The site on this ankyrin-repeat protein from Caenorhabditis (annotated as ANK_REP_REGION domain-containing) is a largely nonpolar helical surface bordered by polar side chains and loops. A nanobody has to cover that surface while finding partners, or water, for any polar groups it brings close.

Target sequence: MPAAAEEKATAMLLQCIENGRVDILCSILSQMKNKADFHEQVDVICCSEGTLLHIAVTLDSTDTVSALLANGVNACVQNNEGKTAFQCCKSDAVRNAFVQEVLRAITMSK

Starting nanobody: QVKLEESGGGLVQAGGSLRLSCAASGRNVSELHYGWFRQTPGKERELVAAILAESGYTHYADSVKGRFTISRDNAKSTVYLQMNSLKPEDTAVYYCAAVDLRYGLRYWGPGTQVTVSS

The predicted pose of the binder on its target:
Amino acid sequence: MPAAAEEKATAMLLQCIENGRVDILCSILSQMKNKADFHEQVDVICCSEGTLLHIAVTLDSTDTVSALLANGVNACVQNNEGKTAFQCCKSDAVRNAFVQEVLRAITMSK
Amino acid sequence: QVKLEESGGGLVQAGGSLRLSCAASGRNVSELHYGWFRQTPGKERELVAAILAESGYTHYADSVKGRFTISRDNAKSTVYLQMNSLKPEDTAVYYCAAVDLRYGLRYWGPGTQVTVSS
């Protein structure tokens, strides 16, 4: 399997997260999420913290967490310590971002 | 693929208690986030309580905080709503709902009536 293309997509997403470029992050995710390999690219353990969602939580970024969740990243993936991204939350603001996305998803009219 | 079915509704006097159950069946039901919603005729469904899959973290509407408790038992694939200190204003059809955030899939039960008499 050619890992280089997958590593490039993950690296681009990680750079957006680290630089706080939620606008670019969402644009890239929108292009990727209709592809069959979306989850293989976005739900991988990609650093010591874990997945992209773990990194967003570690940075305490509510906007980034909300964007990742709204675009379908898997919140149930455990990092190498056996923890989900939610279990790594530092602030109630980030925990609330998870709650608000769950509520939004349940109550969407379509 | 996922089926939700509520039970435990009924008639109860104000100040009383009821426990609602939401039995979930299907694939990956332990990975879903769950919520209880309620609806009176002519109004939109409103959130009552939610519980997250991975942590059991709970969230409550202001109107029910301190009176209602949401919980889940993954071994039984069941989510509960313990309703204490019931008021006539709590009269509604109560719906269990679930979402798989990875795919945006939503599931609703058919609802169970709770009627609180004054």

All structures and outcomes here are computed, with each effect resting on a model's assessment of the interface and none on measurement. Residues are numbered sequentially along each chain, without an antibody numbering scheme. Every substitution is in the nanobody, and each variant is compared with the reference, the best design up to that point.

## Variant 1: position 102

Valine in place of Arg102, in CDR3, gives a predicted loss. The arginine rests against Asn74 in a target loop, whereas the variant cannot be placed with confidence. A short, branched side chain may lack the reach or polarity for this edge.

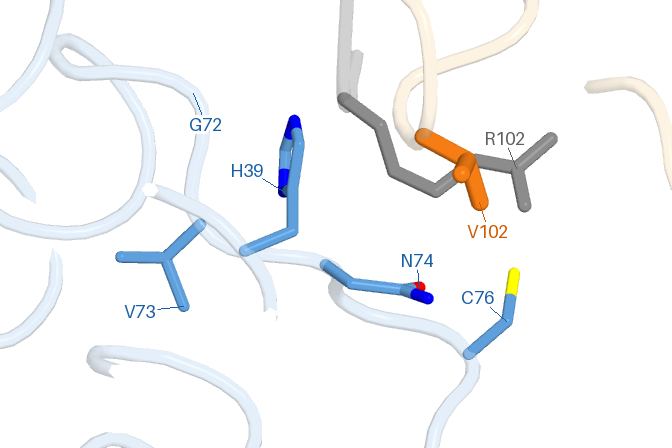
Valine (orange) in place of Arg102 (gray), with target residues in blue, including His39 and Asn74. Each close-up shows one of several predicted models, with close polar atoms joined by dashes; the text counts only contacts that most of the models share.

## Variant 2: position 101

Proline in place of Leu101, in CDR3, also brings a predicted loss. The leucine lies against target Glu101 and Val102, but the proline variant has no reliable modelled arrangement. Proline shortens the side chain and restricts the backbone, and either could unsettle the loop.

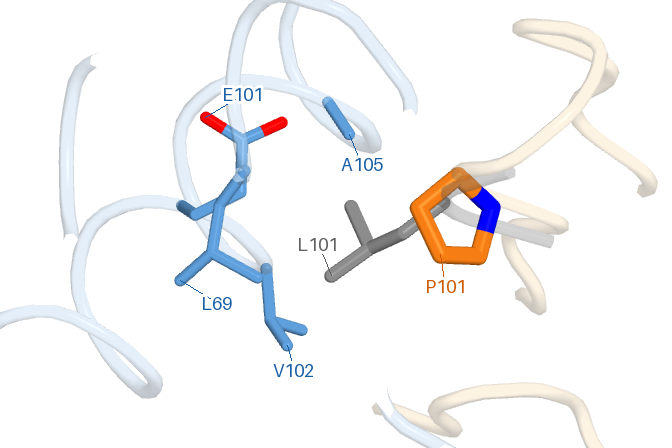
Proline in place of Leu101, with target Leu69, Glu101, Val102 and Ala105.

## Variant 3: position 31

Methionine in place of Glu31, in CDR1, leaves the prediction essentially unchanged. Both side chains contact target Cys76, while the nanobody's Glu54 loses its contact with target Phe86. The reference keeps Glu31.

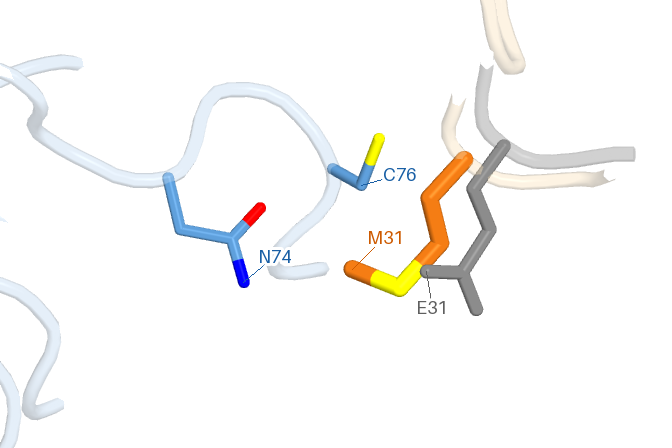
Methionine in place of Glu31, with target Asn74 and Cys76.

## Variant 4: position 54

Glycine in place of Glu54, in CDR2, yields a predicted gain. The glutamate sits against target Thr84 and Phe86, while glycine only grazes Thr84. Contact shrinks, so the benefit may come from removing a charge beside an aromatic ring or from freeing the backbone. This variant becomes the reference.

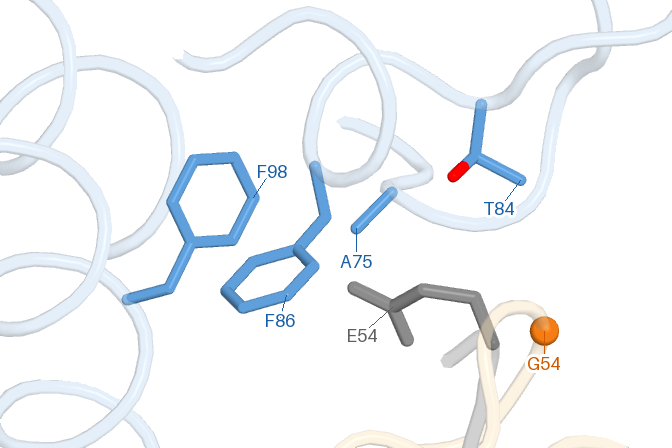
Glycine in place of Glu54, with target Thr84 and Phe86.

## Variant 5: position 106

With methionine in place of Arg106, in CDR3, the predicted loss is large. The arginine lies along target Ala105, Ile106 and Met108 and hydrogen-bonds to the Met108 backbone. The variant's placement is uncertain, but methionine's side chain cannot donate that bond, a plausible cause.

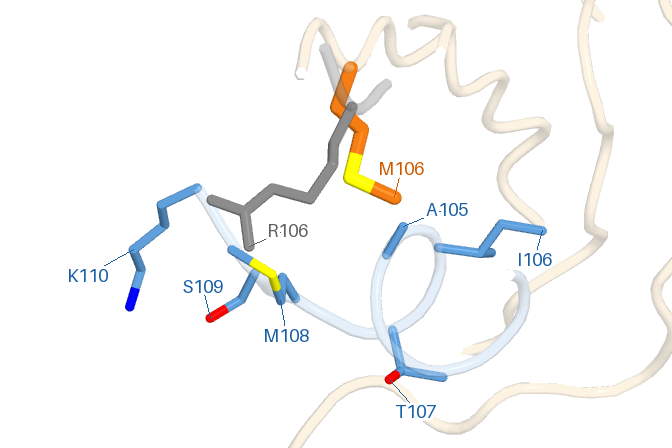
Methionine in place of Arg106, with target Ala105, Ile106 and Met108.

## Variant 6: position 33

Isoleucine in place of His33, in CDR1, causes a large predicted loss. Both residues contact target Val102, but elsewhere the nanobody's His59 leaves target Val99 and its Arg106 leaves target Ala105. Exchanging a flat, polar ring for a branched hydrocarbon may shift how the whole nanobody sits.

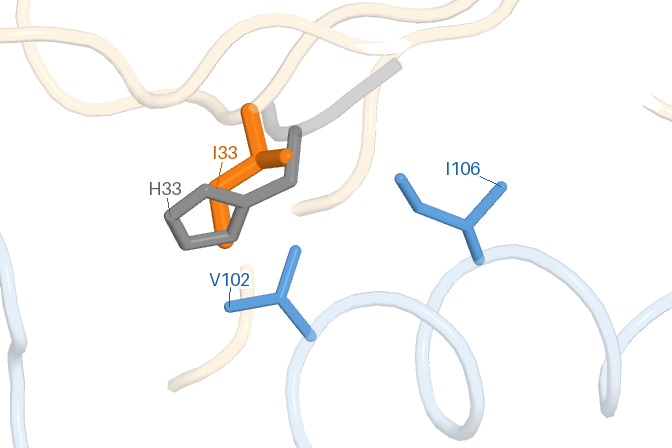
Isoleucine in place of His33, with target Val102 and Ile106.

## Variant 7: position 106

Glutamine in place of Arg106 makes no appreciable difference to the prediction. Arginine's packing gives way to hydrogen bonds with the backbone of target Ala105, Ile106 and Met108. Set beside the methionine result, this suggests that hydrogen bonding at the helix end matters more than positive charge. Arg106 stays in the reference.

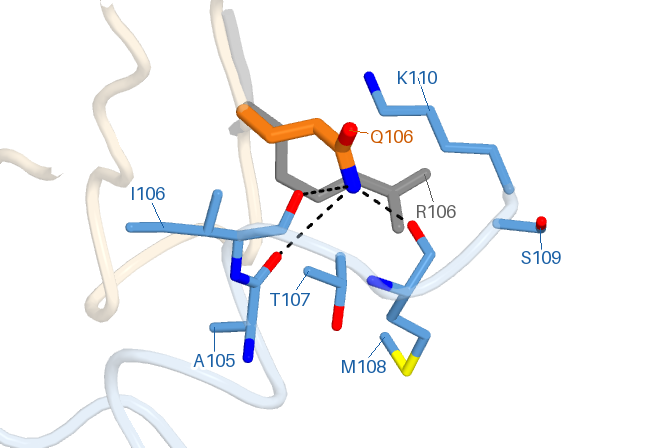
Glutamine in place of Arg106, with target Ala105, Ile106 and Met108.

## Variant 8: position 52

Aspartate in place of Leu52, in CDR2, produces a large predicted loss. The leucine nestles among target Phe86, Val99 and Val102, and the model finds no dependable arrangement with aspartate. Burying a carboxylate there would probably strip away its water without supplying a polar partner.

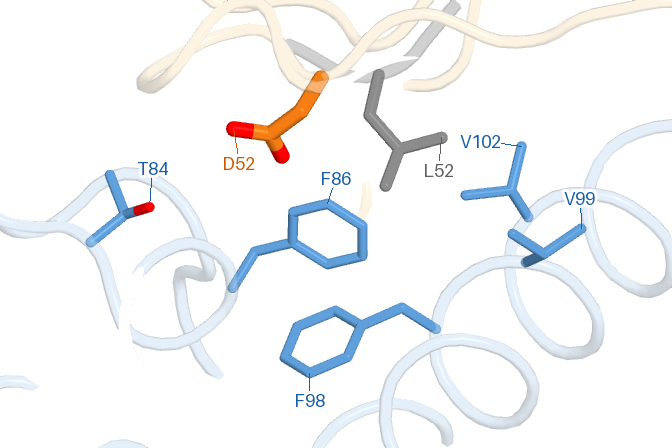
Aspartate in place of Leu52, with target Phe86, Val99 and Val102.

## Variant 9: position 31

Methionine in place of Glu31, now alongside Gly54, gives a predicted gain. The glutamate only brushes target Cys76, and methionine lightly touches Asn74 and Cys76, too little to explain the result. The same substitution is neutral alongside Glu54, so its effect appears to depend on the background. Met31 joins the reference.

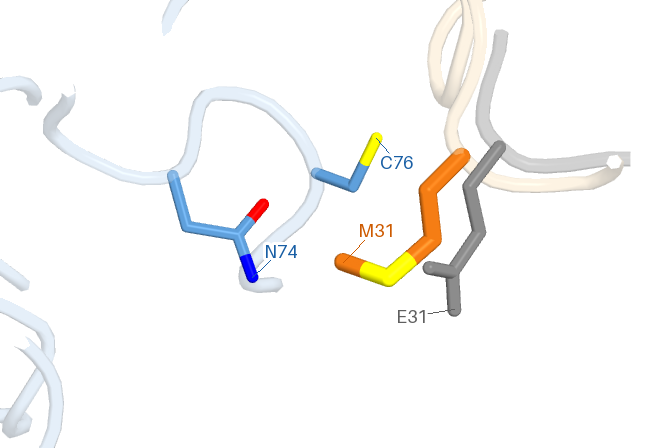
Methionine in place of Glu31, with target Asn74 and Cys76.

## Variant 10: position 101

For methionine in place of Leu101, the outcome is a predicted gain. In the reference, leucine contacts only target Val102, whereas methionine reaches Leu69, Glu101, Val102 and Ala105. The nanobody's Leu52 also picks up target Phe98. A longer, flexible side chain seems to fill this mostly nonpolar recess better, and Met101 is carried forward.

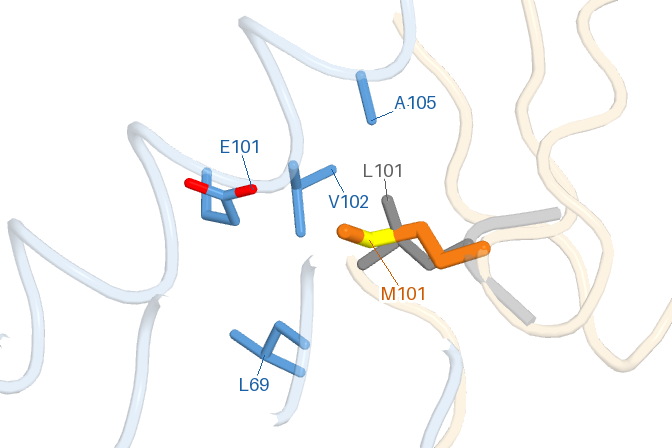
Methionine in place of Leu101, with target Leu69, Glu101, Val102 and Ala105.

## Variant 11: position 57

Leucine in place of Tyr57, in CDR2, leads to a predicted loss. Both contact target Phe86 and Val99. The nanobody gains a hydrogen bond from its Gly54 backbone to target Thr84, but its Met31 leaves target Cys76 and its Leu52 leaves target Phe86. The broad aromatic ring may hold CDR2 in a better position.

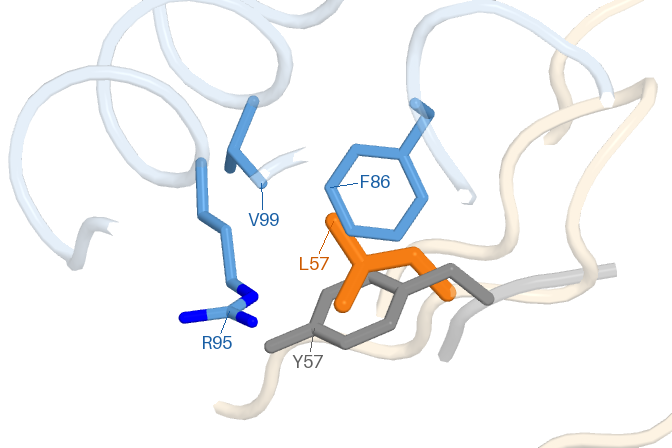
Leucine in place of Tyr57, with target Phe86, Arg95 and Val99.

## Variant 12: position 102

Serine in place of Arg102 results in a large predicted loss. The arginine now contacts target His39 and Asn74, with its backbone hydrogen-bonded to His39. Serine lacks that bond and only skims His39, Gly72 and Asn74. In the nanobody, His59 gains target Leu103 while Trp108 loses target Ile106. Losses with both valine and serine suggest a need for length, or possibly charge.

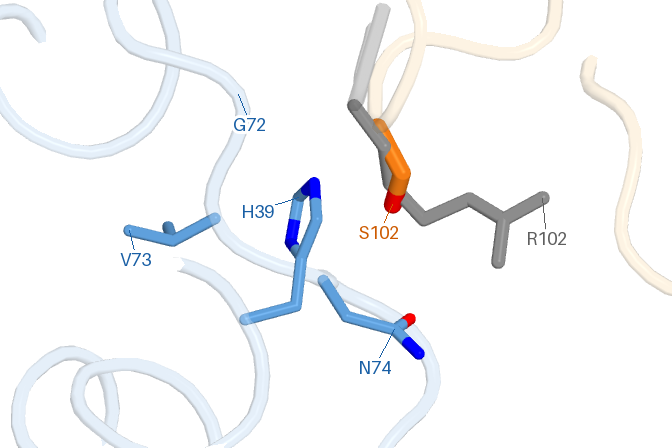
Serine in place of Arg102, with target His39, Gly72 and Asn74.

## Variant 13: position 103

Phenylalanine in place of Tyr103, in CDR3, is predicted to be neutral. Either ring rests against target His39, so the hydroxyl appears to add little. The reference retains tyrosine.

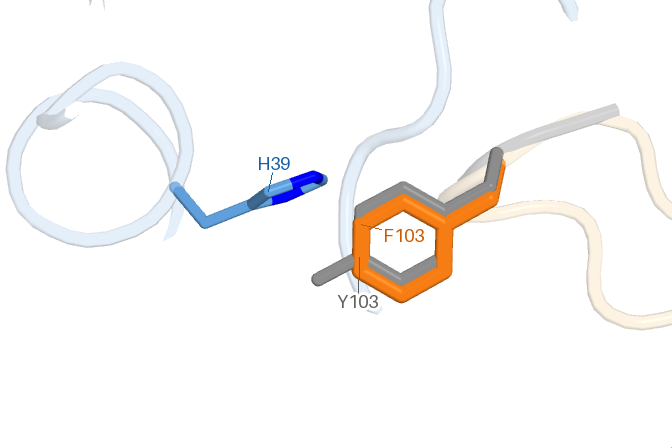
Phenylalanine in place of Tyr103, with target His39.

## Variant 14: position 33

Tyrosine in place of His33 incurs a large predicted loss. It keeps histidine's contact with target Val102 and adds Ala75, but the nanobody's Leu52 parts from target Phe98. The bigger ring may crowd the site, and aromatic character alone does not seem to suffice.

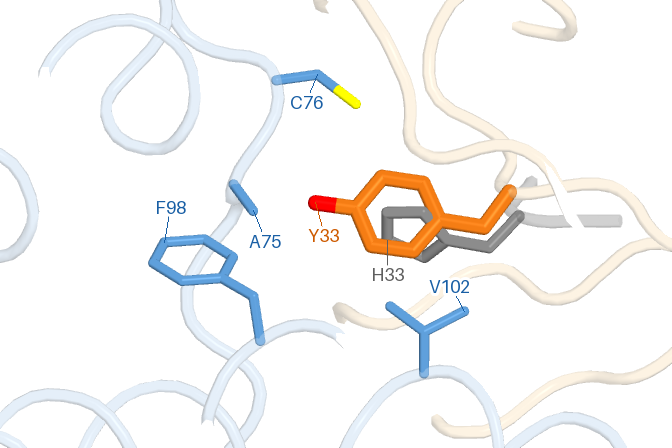
Tyrosine in place of His33, with target Ala75, Phe98 and Val102.

## Variant 15: position 55

With arginine in place of Ser55, in CDR2, comes a large predicted loss. The serine fits against target Phe86 and Gln87, while the variant's position on the target is unresolved. A long, charged side chain may be too much for this close approach.

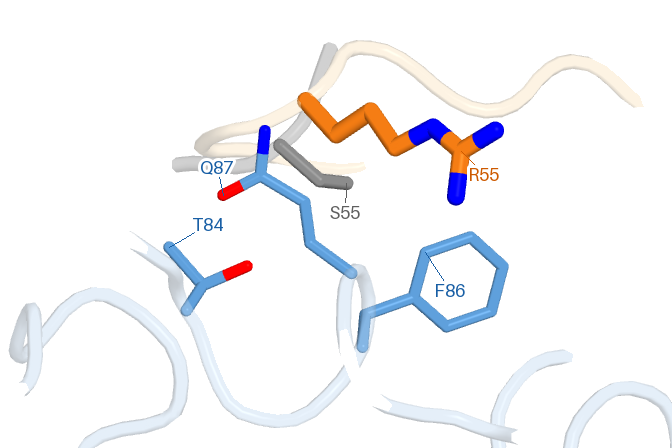
Arginine in place of Ser55, with target Thr84, Phe86 and Gln87.

## Variant 16: position 33

Methionine in place of His33 gives a large predicted loss. Histidine contacts target Val102, but no trustworthy arrangement emerges with methionine. Branched, larger aromatic and flexible replacements all fare poorly, which suggests that histidine's compact, polar ring does more than its visible contact reveals.

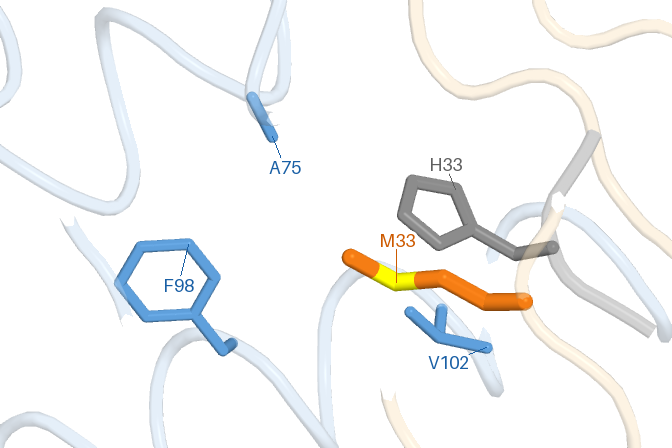
Methionine in place of His33, with target Ala75, Phe98 and Val102.

## Variant 17: position 34

Phenylalanine in place of Tyr34, in CDR1, delivers a predicted gain. Both residues make only marginal contact with target Ile106, so the interface offers no explanation. Removing the hydroxyl may alter packing within the nanobody. This variant becomes the reference.

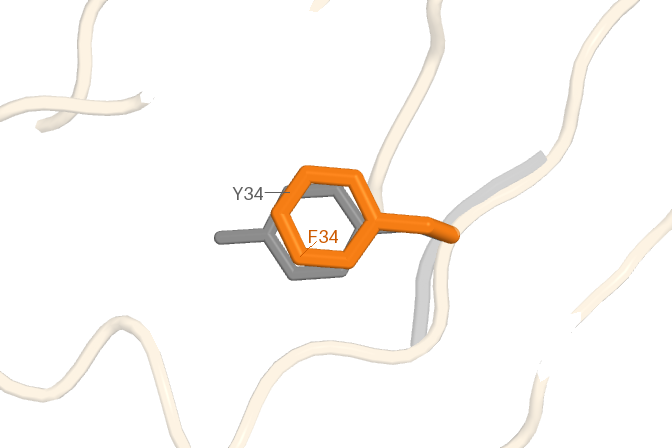
Phenylalanine in place of Tyr34, with no target residue near enough to be drawn.

## What the predictions favor

The best design overall carries Met31, Phe34, Gly54 and Met101. Together they give a large predicted gain over the starting nanobody, and the interface is modelled with confidence.

Final nanobody: QVKLEESGGGLVQAGGSLRLSCAASGRNVSMLHFGWFRQTPGKERELVAAILAGSGYTHYADSVKGRFTISRDNAKSTVYLQMNSLKPEDTAVYYCAAVDMRYGLRYWGPGTQVTVSS

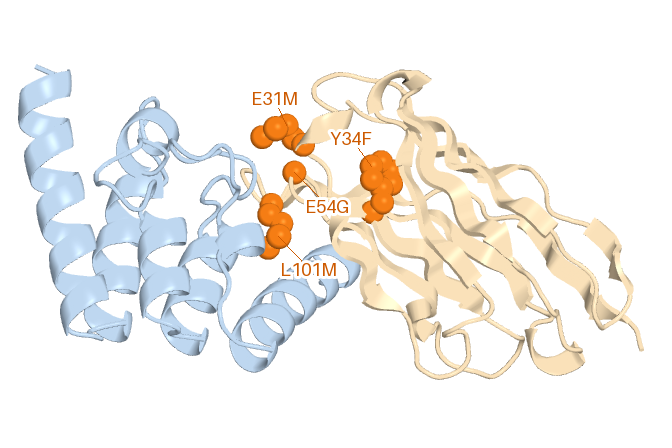
The whole final complex, with the target in pale blue, the nanobody in pale orange and the side chains that differ from the start as orange spheres.

The predictions favor nonpolar coverage of the target helix from Phe98 to Ile106, together with neighboring Phe86 and Leu69. The nanobody supplies it through Leu52, the ring of Tyr57 and the long, flexible Met101. Its Phe37, Leu47, His59, Val99 and Trp108 also lie on this helix, although no variant tests them.

Nanobody position 33 favors histidine against target Val102. Position 106 favors a hydrogen-bond donor, arginine or glutamine, for the target backbone around Met108. Beside target His39, the long Arg102 is preferred, and either tyrosine or phenylalanine serves at 103. Small residues suit nanobody positions 54 and 55, near target Thr84, Phe86 and Gln87. Met31 and Phe34 are favored for less clear reasons, the former only once Gly54 is present.

In the nanobody, the predictions argue against a carboxylate at 52, arginine at 55, leucine at 57, proline at 101, short side chains at 102, a nonpolar one at 106, and hydrophobic or bulkier replacements for His33.